The target is an XRE family transcriptional regulator from Chlamydiota.

Target sequence (residues carry no prefix): MAKKDERRKNPILIEFAKKVRSRRYELGLTQEKLAEIAEFHVNFIGGIERATRNPSLISIVKLASALKINLRDLIPFK

Starting antibody Fv (heavy chain H: and light chain L:, each numbered sequentially): VH: DVQLQESGPGLVKPSQSLSLTCTVTGYSITSNKFWNWIRQFPGNKLEWMGYILGTGRIRYNPSLKSRISITRDTSKNQFFLQLNSVTTEDTATYYCAILGIGFHYWGQGTLVTVSA VL: DIVLTQSPTIMSVSPGEKVTLTCSASSSVLEILLYWYQQKPGSSPKVWIYSASKLASGVPARFSGSGSGTSYSLTISSMEAEDAASYFCLQDTQVPYTFGGGTKLELK

Co-folded model of the target and the binder:
């Protein structure tokens, strides 16, 4: 209950999660396959898409590369 | 070094279940890898059957979903295939394998014949 | 399901000739997740090329791979007798993972 409410309070992580999930679905990838490409544990991808993890800049760059998408298009703000 | 070895009965009767064991040495099956079952039919066609992750998450080929079960015993470093309600069309060489980017290991395969 | 189609099904090649094997996908696959396997009779498949273009350990330099999207190829610059085998492509971009039907490469 409380953790879901905390996620609603951080719109940056929510929008990032949506962009990651959308691009992953477009590519047809499972979370575990995305994790393999990006060299993360699958739990990290799960946390990103649930908006419960705040990824580092390095992690965001690795995700953009794995998703074959420009970093600018993955970040919710300019 | 990493080795995978399939074991189990080589002959199974129609309508029964096929059960195989993959014994893994040199690497933990709880590692962040994809632990797969793959079969090769007479005529050399290859079919991916499913995998279990190091986390225990499982995915199956939809063509087999009603008949297939993949499980594991982490204390023995083994994972298992069960295929129910077999027919002669399930006759194949069965492999266990790791399929990953730059990290591929296959067992030597075990022939399973389904016949009366 | 992504269907991988390999052409030709059988190819006979003289020693020293250039060989090109093709793998076509029914929808786009990620090249990092496109593989080629070599298999000789009585043996397990062996990964030969991974990520479309990277040679697996021990693979002779006469082999190369290329492609993106729906079109991939494996090339042997000069056929050797030991290269006679069946070659399969594999994609693990999408579940179910799928293999091509294979090309049997024979020495003329």
């Amino acid at each position: 209950m409380a953790k879901k409410d905390e996620r609603r309070k951080n719109p940056i992580l929510i929008e990032f999660a949506k962009k990651v999930r959308s691009r992953r679905y477009e590519l047809g990838l499972t979370q575990e396959k995305l994790a393999e490409i990006a060299e993360f544990h699958v739990n990290f991808i799960g946390g990103i898409e649930r908006a419960t993890r705040n990824p580092s800049l390095i992690s965001i760059v690795k995700l953009a590369s794995a998703l074959k998408i420009n970093l600018r298009d993955l970040i919710p703000f300019k | 070094d990493v080795q995978l070895q399939e074991s189990g009965p080589g002959l199974v009767k129609p309508s029964q279940s096929l059960s195989l064991t993959c014994t893994v040495t040199g690497y933990s099956i709880t590692s962040n890898k994809f632990w797969n079952w793959i079969r090769q039919f007479p005529g050399n066609k290859l079919e991916w059957m499913g995998y279990i992750l190091g986390t225990g998450r499982i995915r199956y080929n939809p063509s087999l979903k009603s008949r297939i079960s993949i499980t594991r015993d982490t204390s023995k470093n083994q994972f298992f295939l069960q295929l129910n309600s077999v027919t002669t069309e399930d006759t194949a060489t069965y492999y266990c394998a790791i399929l990953g980017i730059g990290f591929h290991y296959w067992g030597q395969g075990t022939l399973v014949t389904v016949s009366a | 399901d992504i269907v991988l189609t390999q052409s030709p099904t059988i190819m006979s090649v003289s020693p020293g000739e250039k060989v090109t094997l093709t793998c076509s996908a029914s929808s786009s696959v990620l090249e990092i997740l496109l593989y080629w396997y070599q298999q000789k009779p009585g043996s397990s498949p062996k990964v030969w090329i991974y990520s479309a273009s990277k040679l697996a350990s021990g693979v002779p330099a006469r082999f190369s791979g290329s492609g993106s999207g729906t079109s991939y190829s494996l090339t042997i610059s000069s056929m050797e007798a030991e290269d006679a085998a069946s070659y399969f492509c594999l994609q693990d971009t999408q579940v179910p993972y799928t293999f091509g039907g294979g090309t049997k490469l024979e020495l003329k």

All structures and binding effects described here are predictions from modelled interfaces, not measurements.

## Variant 1: L:D92G

In CDR-L3, L:D92 forms a salt bridge with K33 but also lies near the like-charged E36. The swap to glycine is predicted to be damaging. L:G92 only grazes K33, and H:R59 loses its packing against E32. Giving up the salt bridge with nothing in return probably outweighs any relief from repulsion. The starting design remains the running best.

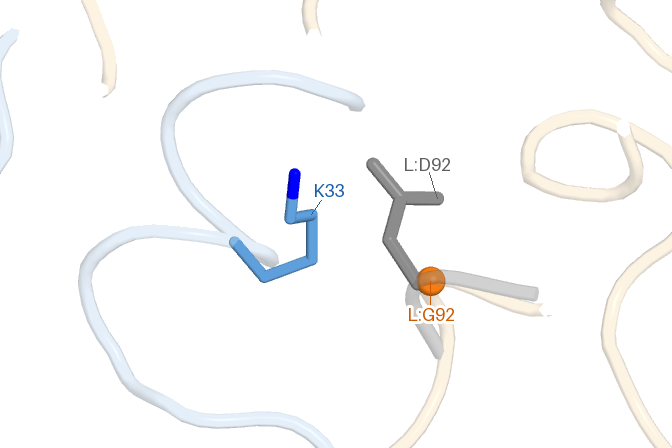
L:D92G beside K33, with the old side chain in gray, the new one in orange and target residues in blue. The close-ups each come from a single predicted structure, whose polar contacts are dashed; the text follows the consensus of the predictions, so the two can differ.

## Variant 2: H:Y51V/H:T55S/L:L33I

In CDR-H2, H:Y51 hydrogen-bonds to and lies against E32, while H:T55 skims H41 and V42. L:L33, in CDR-L1, contacts K33 and I37. The modelled interface deteriorates sharply. L:I33 keeps both partners, but neither H:V51 nor H:S55 holds a stable contact. Valine lacks the reach and hydroxyl of tyrosine, so weaker support for E32 is a plausible cause, though no swap is isolated.

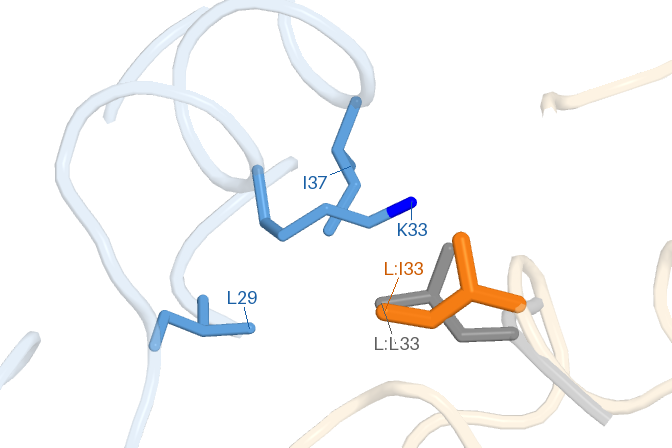
L:L33I with target residues L29, K33 and I37.

## Variant 3: L:L30E/L:L33F/L:Y97E

L:L30, in CDR-L1, rests against L29, and L:L33 against K33 and I37; L:Y97, in CDR-L3, is at the fringe of K33. The calculation strongly disfavors this variant and finds no reliable binding arrangement. A charge beside L29 or a bulky ring beside I37 could disturb the nonpolar patch, but there are no contacts to confirm either.

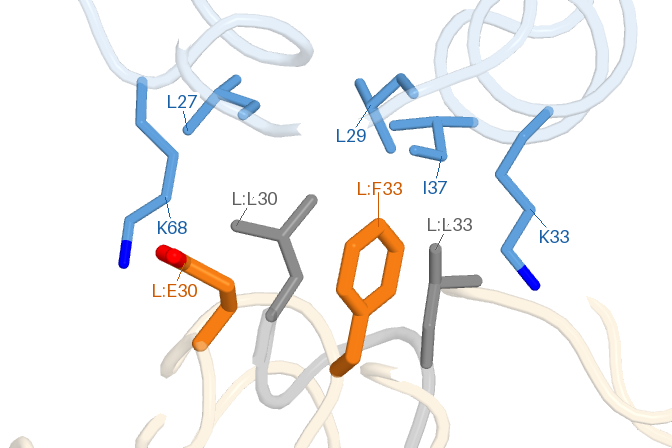
L:L33F and L:L30E with L27, L29, K33, I37 and K68.

## Variant 4: H:F34S/H:T55V

The ring of H:F34, in CDR-H1, spans E32, K33 and E36 on a target helix, whereas H:T55 has only marginal contact with H41 and V42. The pair is predicted to be damaging. H:V55 now meets V42 and H:N32 meets H41, but H:S34 disengages. These gains apparently cannot replace a ring that covers the aliphatic stems of charged side chains.

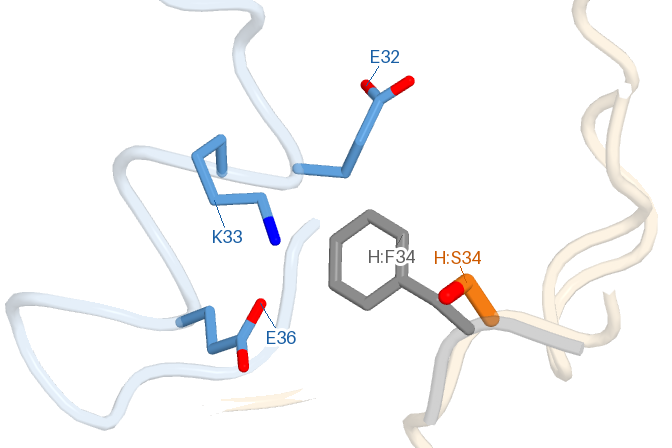
H:F34S facing E32, K33 and E36.

## Variant 5: H:F34L/H:R57K/H:I101V

Besides H:F34, these swaps replace H:R57 of CDR-H2, salt-bridged to E32, and H:I101 of CDR-H3, which lies against E36 and I37 and makes a backbone hydrogen bond to E36. The modelled interface deteriorates. H:K57 preserves the salt bridge and H:V101 the hydrogen bond, but the valine loses the packing, and H:L34 reaches only E32. Reduced nonpolar coverage of the helix is the likely cost, despite new contacts from H:N32 to H41 and the F40 backbone.

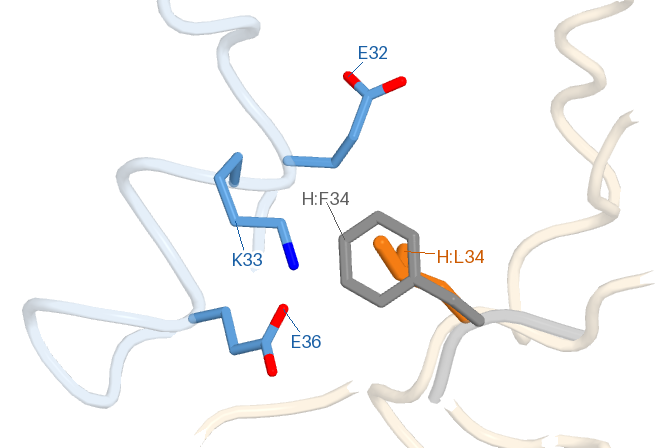
H:F34L alongside E32, K33 and E36.

## Variant 6: H:Y51W/L:L30I/L:D92N

The original residues supply a hydrogen bond to E32 (H:Y51), nonpolar contact with L29 (L:L30) and a salt bridge to K33 (L:D92). Replacing them together is predicted to be severely damaging. The binder has no dependable placement, so contacts cannot explain the result. Tryptophan lacks the hydroxyl and asparagine the charge, and either loss might contribute.

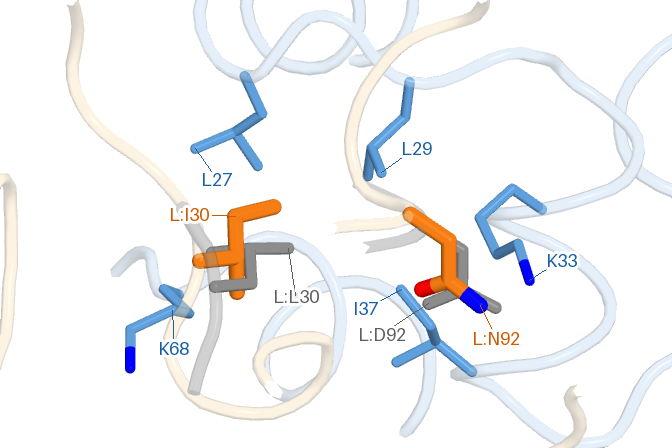
L:L30I and L:D92N with L27, L29, K33, I37 and K68.

## Variant 7: H:L53S/L:L30R

H:L53, in CDR-H2, leans on E32, and L:L30 on L29. The pair is heavily disfavored by the calculation. No well-defined complex emerges. Both swaps exchange leucine for a polar residue, so lost nonpolar contact is a reasonable but unconfirmed explanation.

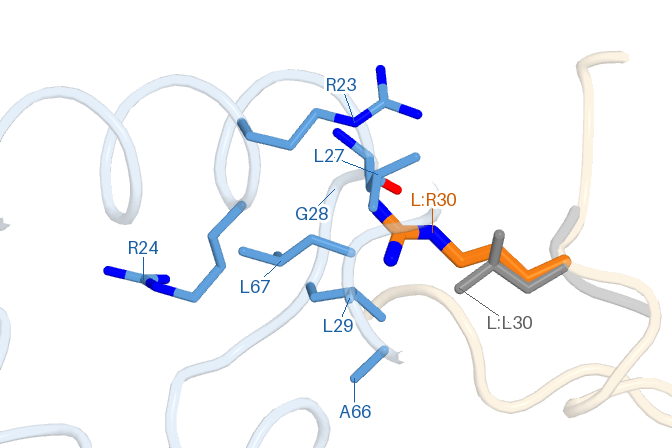
L:L30R, superposed on the earlier design's pose, with R23, R24, L27, G28, L29, A66 and L67.

## Variant 8: H:L53F

This swap puts an aromatic ring in place of the leucine touching E32. The modelled interface improves, and H:L53F is carried into the running best. H:F53 still contacts E32, and its broader face may cover that side chain better. The contacts alone do not explain the gain, since the H:Y51 hydrogen bond to E32 disappears, as does the packing of H:F34 against E36 and of H:R59 against T30.

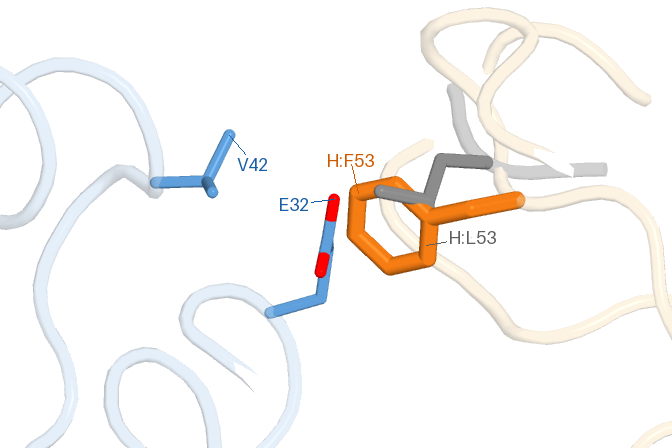
H:L53F near E32 and V42.

## Variant 9: H:F53W/L:I32W

H:F53 lies against E32, and L:I32, in CDR-L1, against I37. Tryptophan at both sites is predicted to be highly damaging. The contacts nevertheless spread: H:W53 adds V42, and L:W32 adds A66 and K68. They offer no clear explanation, although the large indoles may fit only at the price of strain.

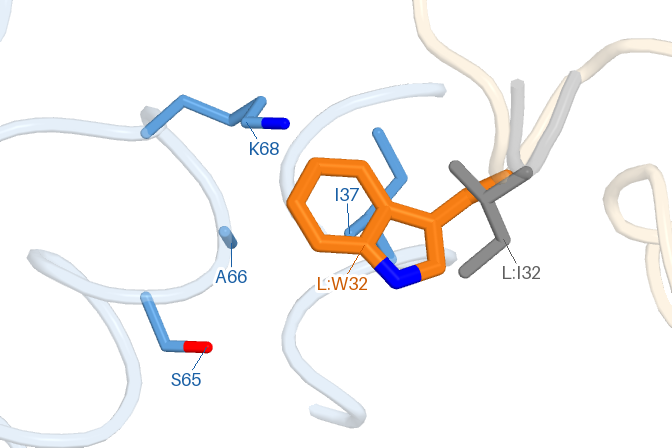
L:I32W with I37, S65, A66 and K68.

## Variant 10: H:F34L/L:L30I

In the running best, H:F34 covers E32 and K33, and L:L30 touches L29. The modelled interface deteriorates markedly. L:I30 keeps L29 and adds L27, whereas H:L34 merely brushes K33. Loss of the ring is the likelier cause, in line with variants 4 and 5, though the swaps are not separated.

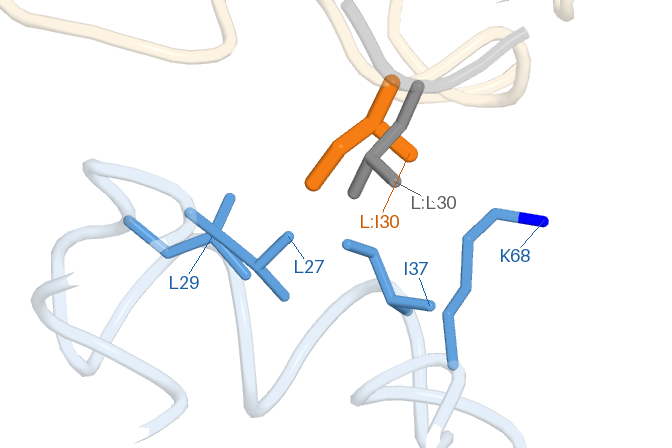
L:L30I with L27, L29, I37 and K68.

## Variant 11: H:F53A

Here the ring resting on E32 is cut back to a methyl group. The calculation strongly disfavors the swap. H:A53 makes no lasting contact, and the return of H:R59 to T30 does not compensate. The predicted order of phenylalanine, then leucine, then alanine suggests that this position needs substantial nonpolar surface.

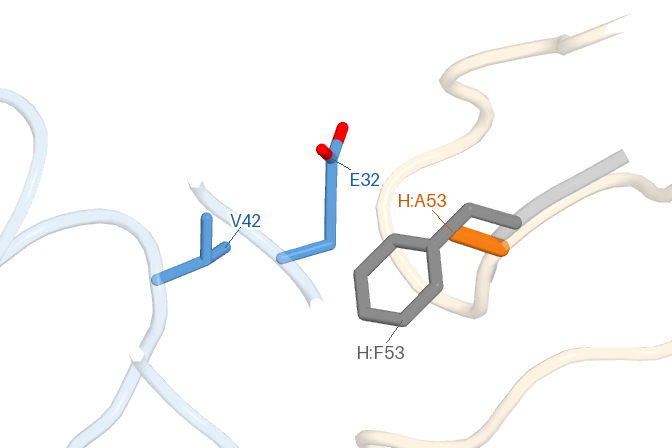
H:F53A near E32 and V42.

## Variant 12: H:R57S/L:D92E

In the running best, H:R57 lies along E32, and L:D92 pairs with K33 close to E36. The swaps are predicted to be tolerated, with essentially no change, and are not carried forward. H:S57 hydrogen-bonds to E32, while L:E92 retains both the salt bridge and the nearby like charge. Each residue seems to offer a comparable interaction with the same partner.

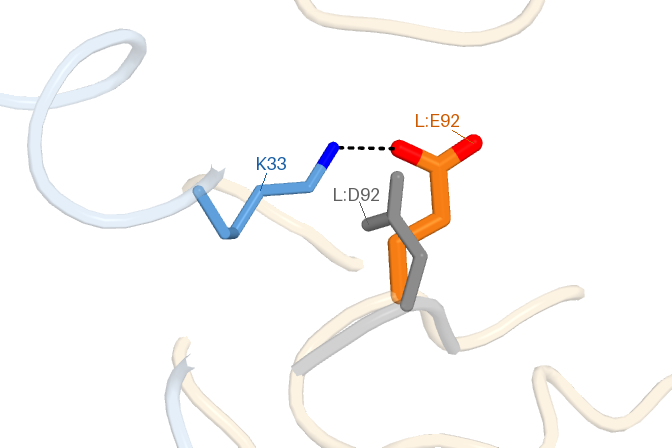
L:D92E beside K33.

## Variant 13: H:Y51R/L:D92W/L:Y97W

At this stage H:Y51 only skims T30, L:D92 is salt-bridged to K33, and L:Y97 grazes that lysine. The combination is predicted to be very damaging. The model cannot settle on a binding mode, which leaves the cause open. Placing two indoles near K33 while removing its acidic partner may crowd the site.

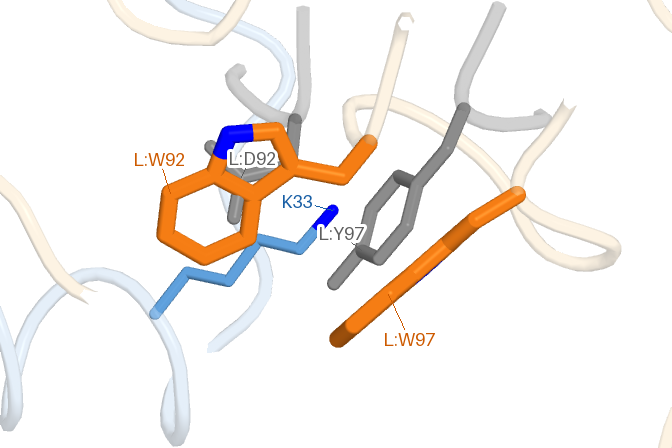
L:D92W and L:Y97W around K33.

## Variant 14: H:T55N/H:G100N

Both residues make only glancing contact, H:T55 with V42 and H:G100, in CDR-H3, with E36. The variant is favored by the calculation and becomes the running best. H:N55 stays peripheral, but H:N100 lies against E36 and hydrogen-bonds to it. H:F34 also regains E36, and H:Y51 recovers its packing and hydrogen bond with E32. An amide donor suits a carboxylate, making H:G100N the more plausible contributor, though it is not tested alone.

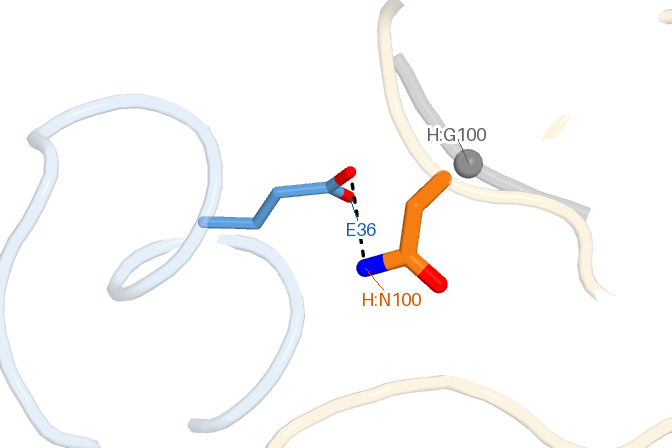
H:G100N beside E36.

## Variant 15: H:I101P/L:Q94N/L:V95Y

H:I101 contacts E36 and I37, with a backbone hydrogen bond to E36. In CDR-L3, L:Q94 touches G28 and hydrogen-bonds to the L27 backbone, and L:V95 brushes T30. The modelled interface deteriorates drastically, leaving no trustworthy pose. Proline has no backbone NH to donate and asparagine is shorter than glutamine, so both hydrogen bonds could be at risk, but this remains conjecture.

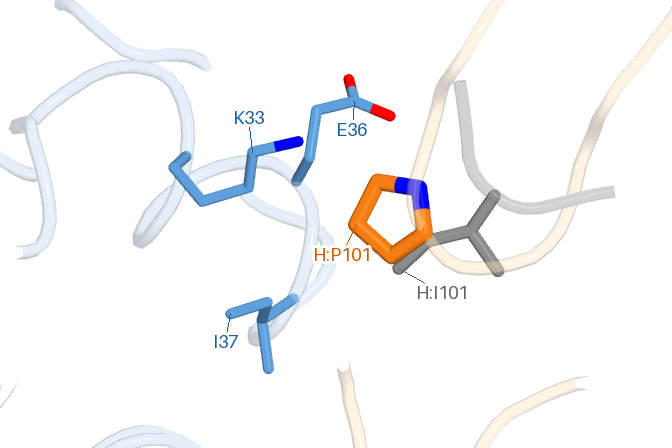
H:I101P with K33, E36 and I37.

## Variant 16: H:N55D/H:G102R/L:D92S

H:N55 skims V42, H:G102 in CDR-H3 has no consistent partner, and L:D92 pairs with K33 near E36. Together the swaps are predicted to be advantageous, and all enter the running best. H:R102 forms a salt bridge with E39 in a target loop, while H:D55 remains marginal. L:S92 gives up the K33 salt bridge and the repulsion from E36, and L:Y97 now hydrogen-bonds to K33. H:R57 also gains packing against E32. Unlike in variant 1, new polar interactions may repay the loss of the aspartate, although no single swap can be credited.

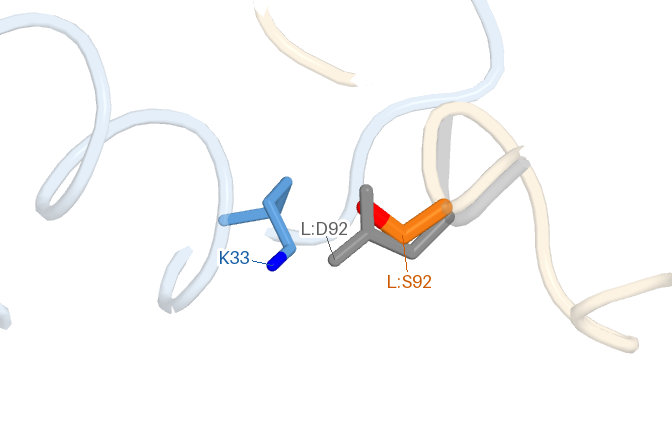
L:D92S beside K33.

## Variant 17: H:F34T

H:F34 again spans E32, K33 and E36. The calculation strongly disfavors threonine here. H:T34 has no stable contact, the binder shifts on the target, and H:Y51 loses its hold on E32. This isolated swap suggests that the ring both covers the helix and helps position its neighbors.

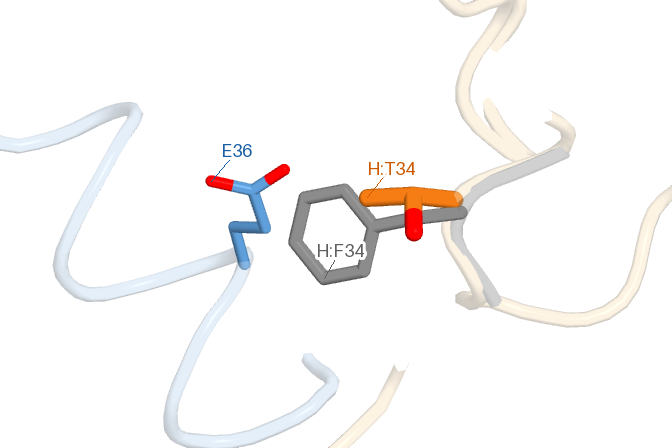
H:F34T and E36, with the previous binder superposed on the new pose.

## Variant 18: L:I32V

L:I32 makes a nonpolar contact with I37. Valine is predicted to be tolerated, leaving the outcome about the same, and the running best is unchanged. L:V32 still reaches I37, so the extra carbon of isoleucine appears dispensable.

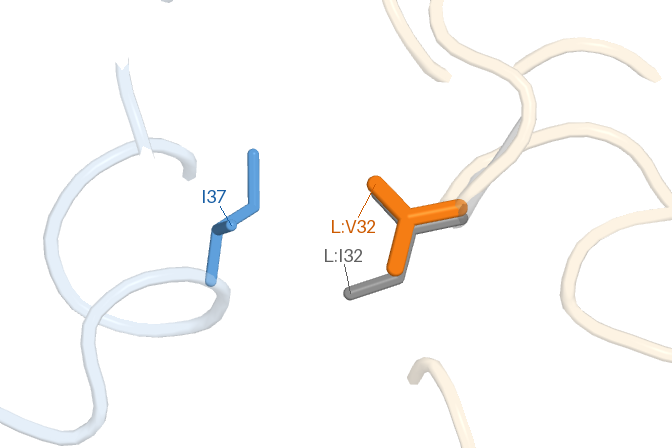
L:I32V beside I37.

## Final design and target preferences

The best design overall is variant 16, which differs from the start by H:L53F/H:T55D/H:G100N/H:G102R/L:D92S. The calculation favors it over the start by a wide margin, and its interface is modelled with confidence.

Final sequence: VH: DVQLQESGPGLVKPSQSLSLTCTVTGYSITSNKFWNWIRQFPGNKLEWMGYIFGDGRIRYNPSLKSRISITRDTSKNQFFLQLNSVTTEDTATYYCAILNIRFHYWGQGTLVTVSA VL: DIVLTQSPTIMSVSPGEKVTLTCSASSSVLEILLYWYQQKPGSSPKVWIYSASKLASGVPARFSGSGSGTSYSLTISSMEAEDAASYFCLQSTQVPYTFGGGTKLELK

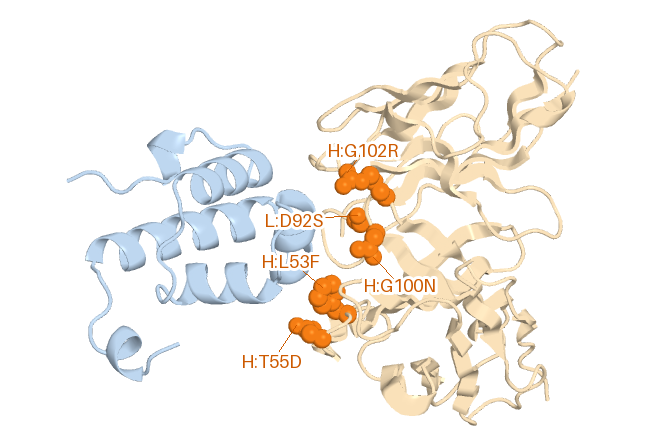
The whole final complex, with the target in pale blue, the binder in pale orange and side chains that differ from the start as orange spheres.

The predictions favor a binder that covers the helical face formed by E32, K33, E36 and I37, pairing nonpolar packing with polar partners for the charged tips. The clearest preferences are for phenylalanine at H:34, across the helix, and at H:53, against E32 and V42. Around the acidic residues, the favored design places donors and positive charges: H:Y51, H:R57 and H:R59 at E32, H:N100 and the H:I101 backbone at E36, and H:R102 at E39. K33 appears to want a polar partner, either an acid at L:92 or a hydrogen bond from L:Y97.

Aliphatic side chains at H:101, L:30, L:32 and L:33 suit the patch around L29 and I37, with valine sufficient at L:32. At the edges, L:Q94 holds the L27 backbone and H:N32 hydrogen-bonds to H41.

The predictions argue most directly against small residues at H:34 or H:53 and against removing the L:92 acid without compensation. Charges at L:30, proline at H:101 and added tryptophans are also best avoided, although that evidence comes only from combined swaps.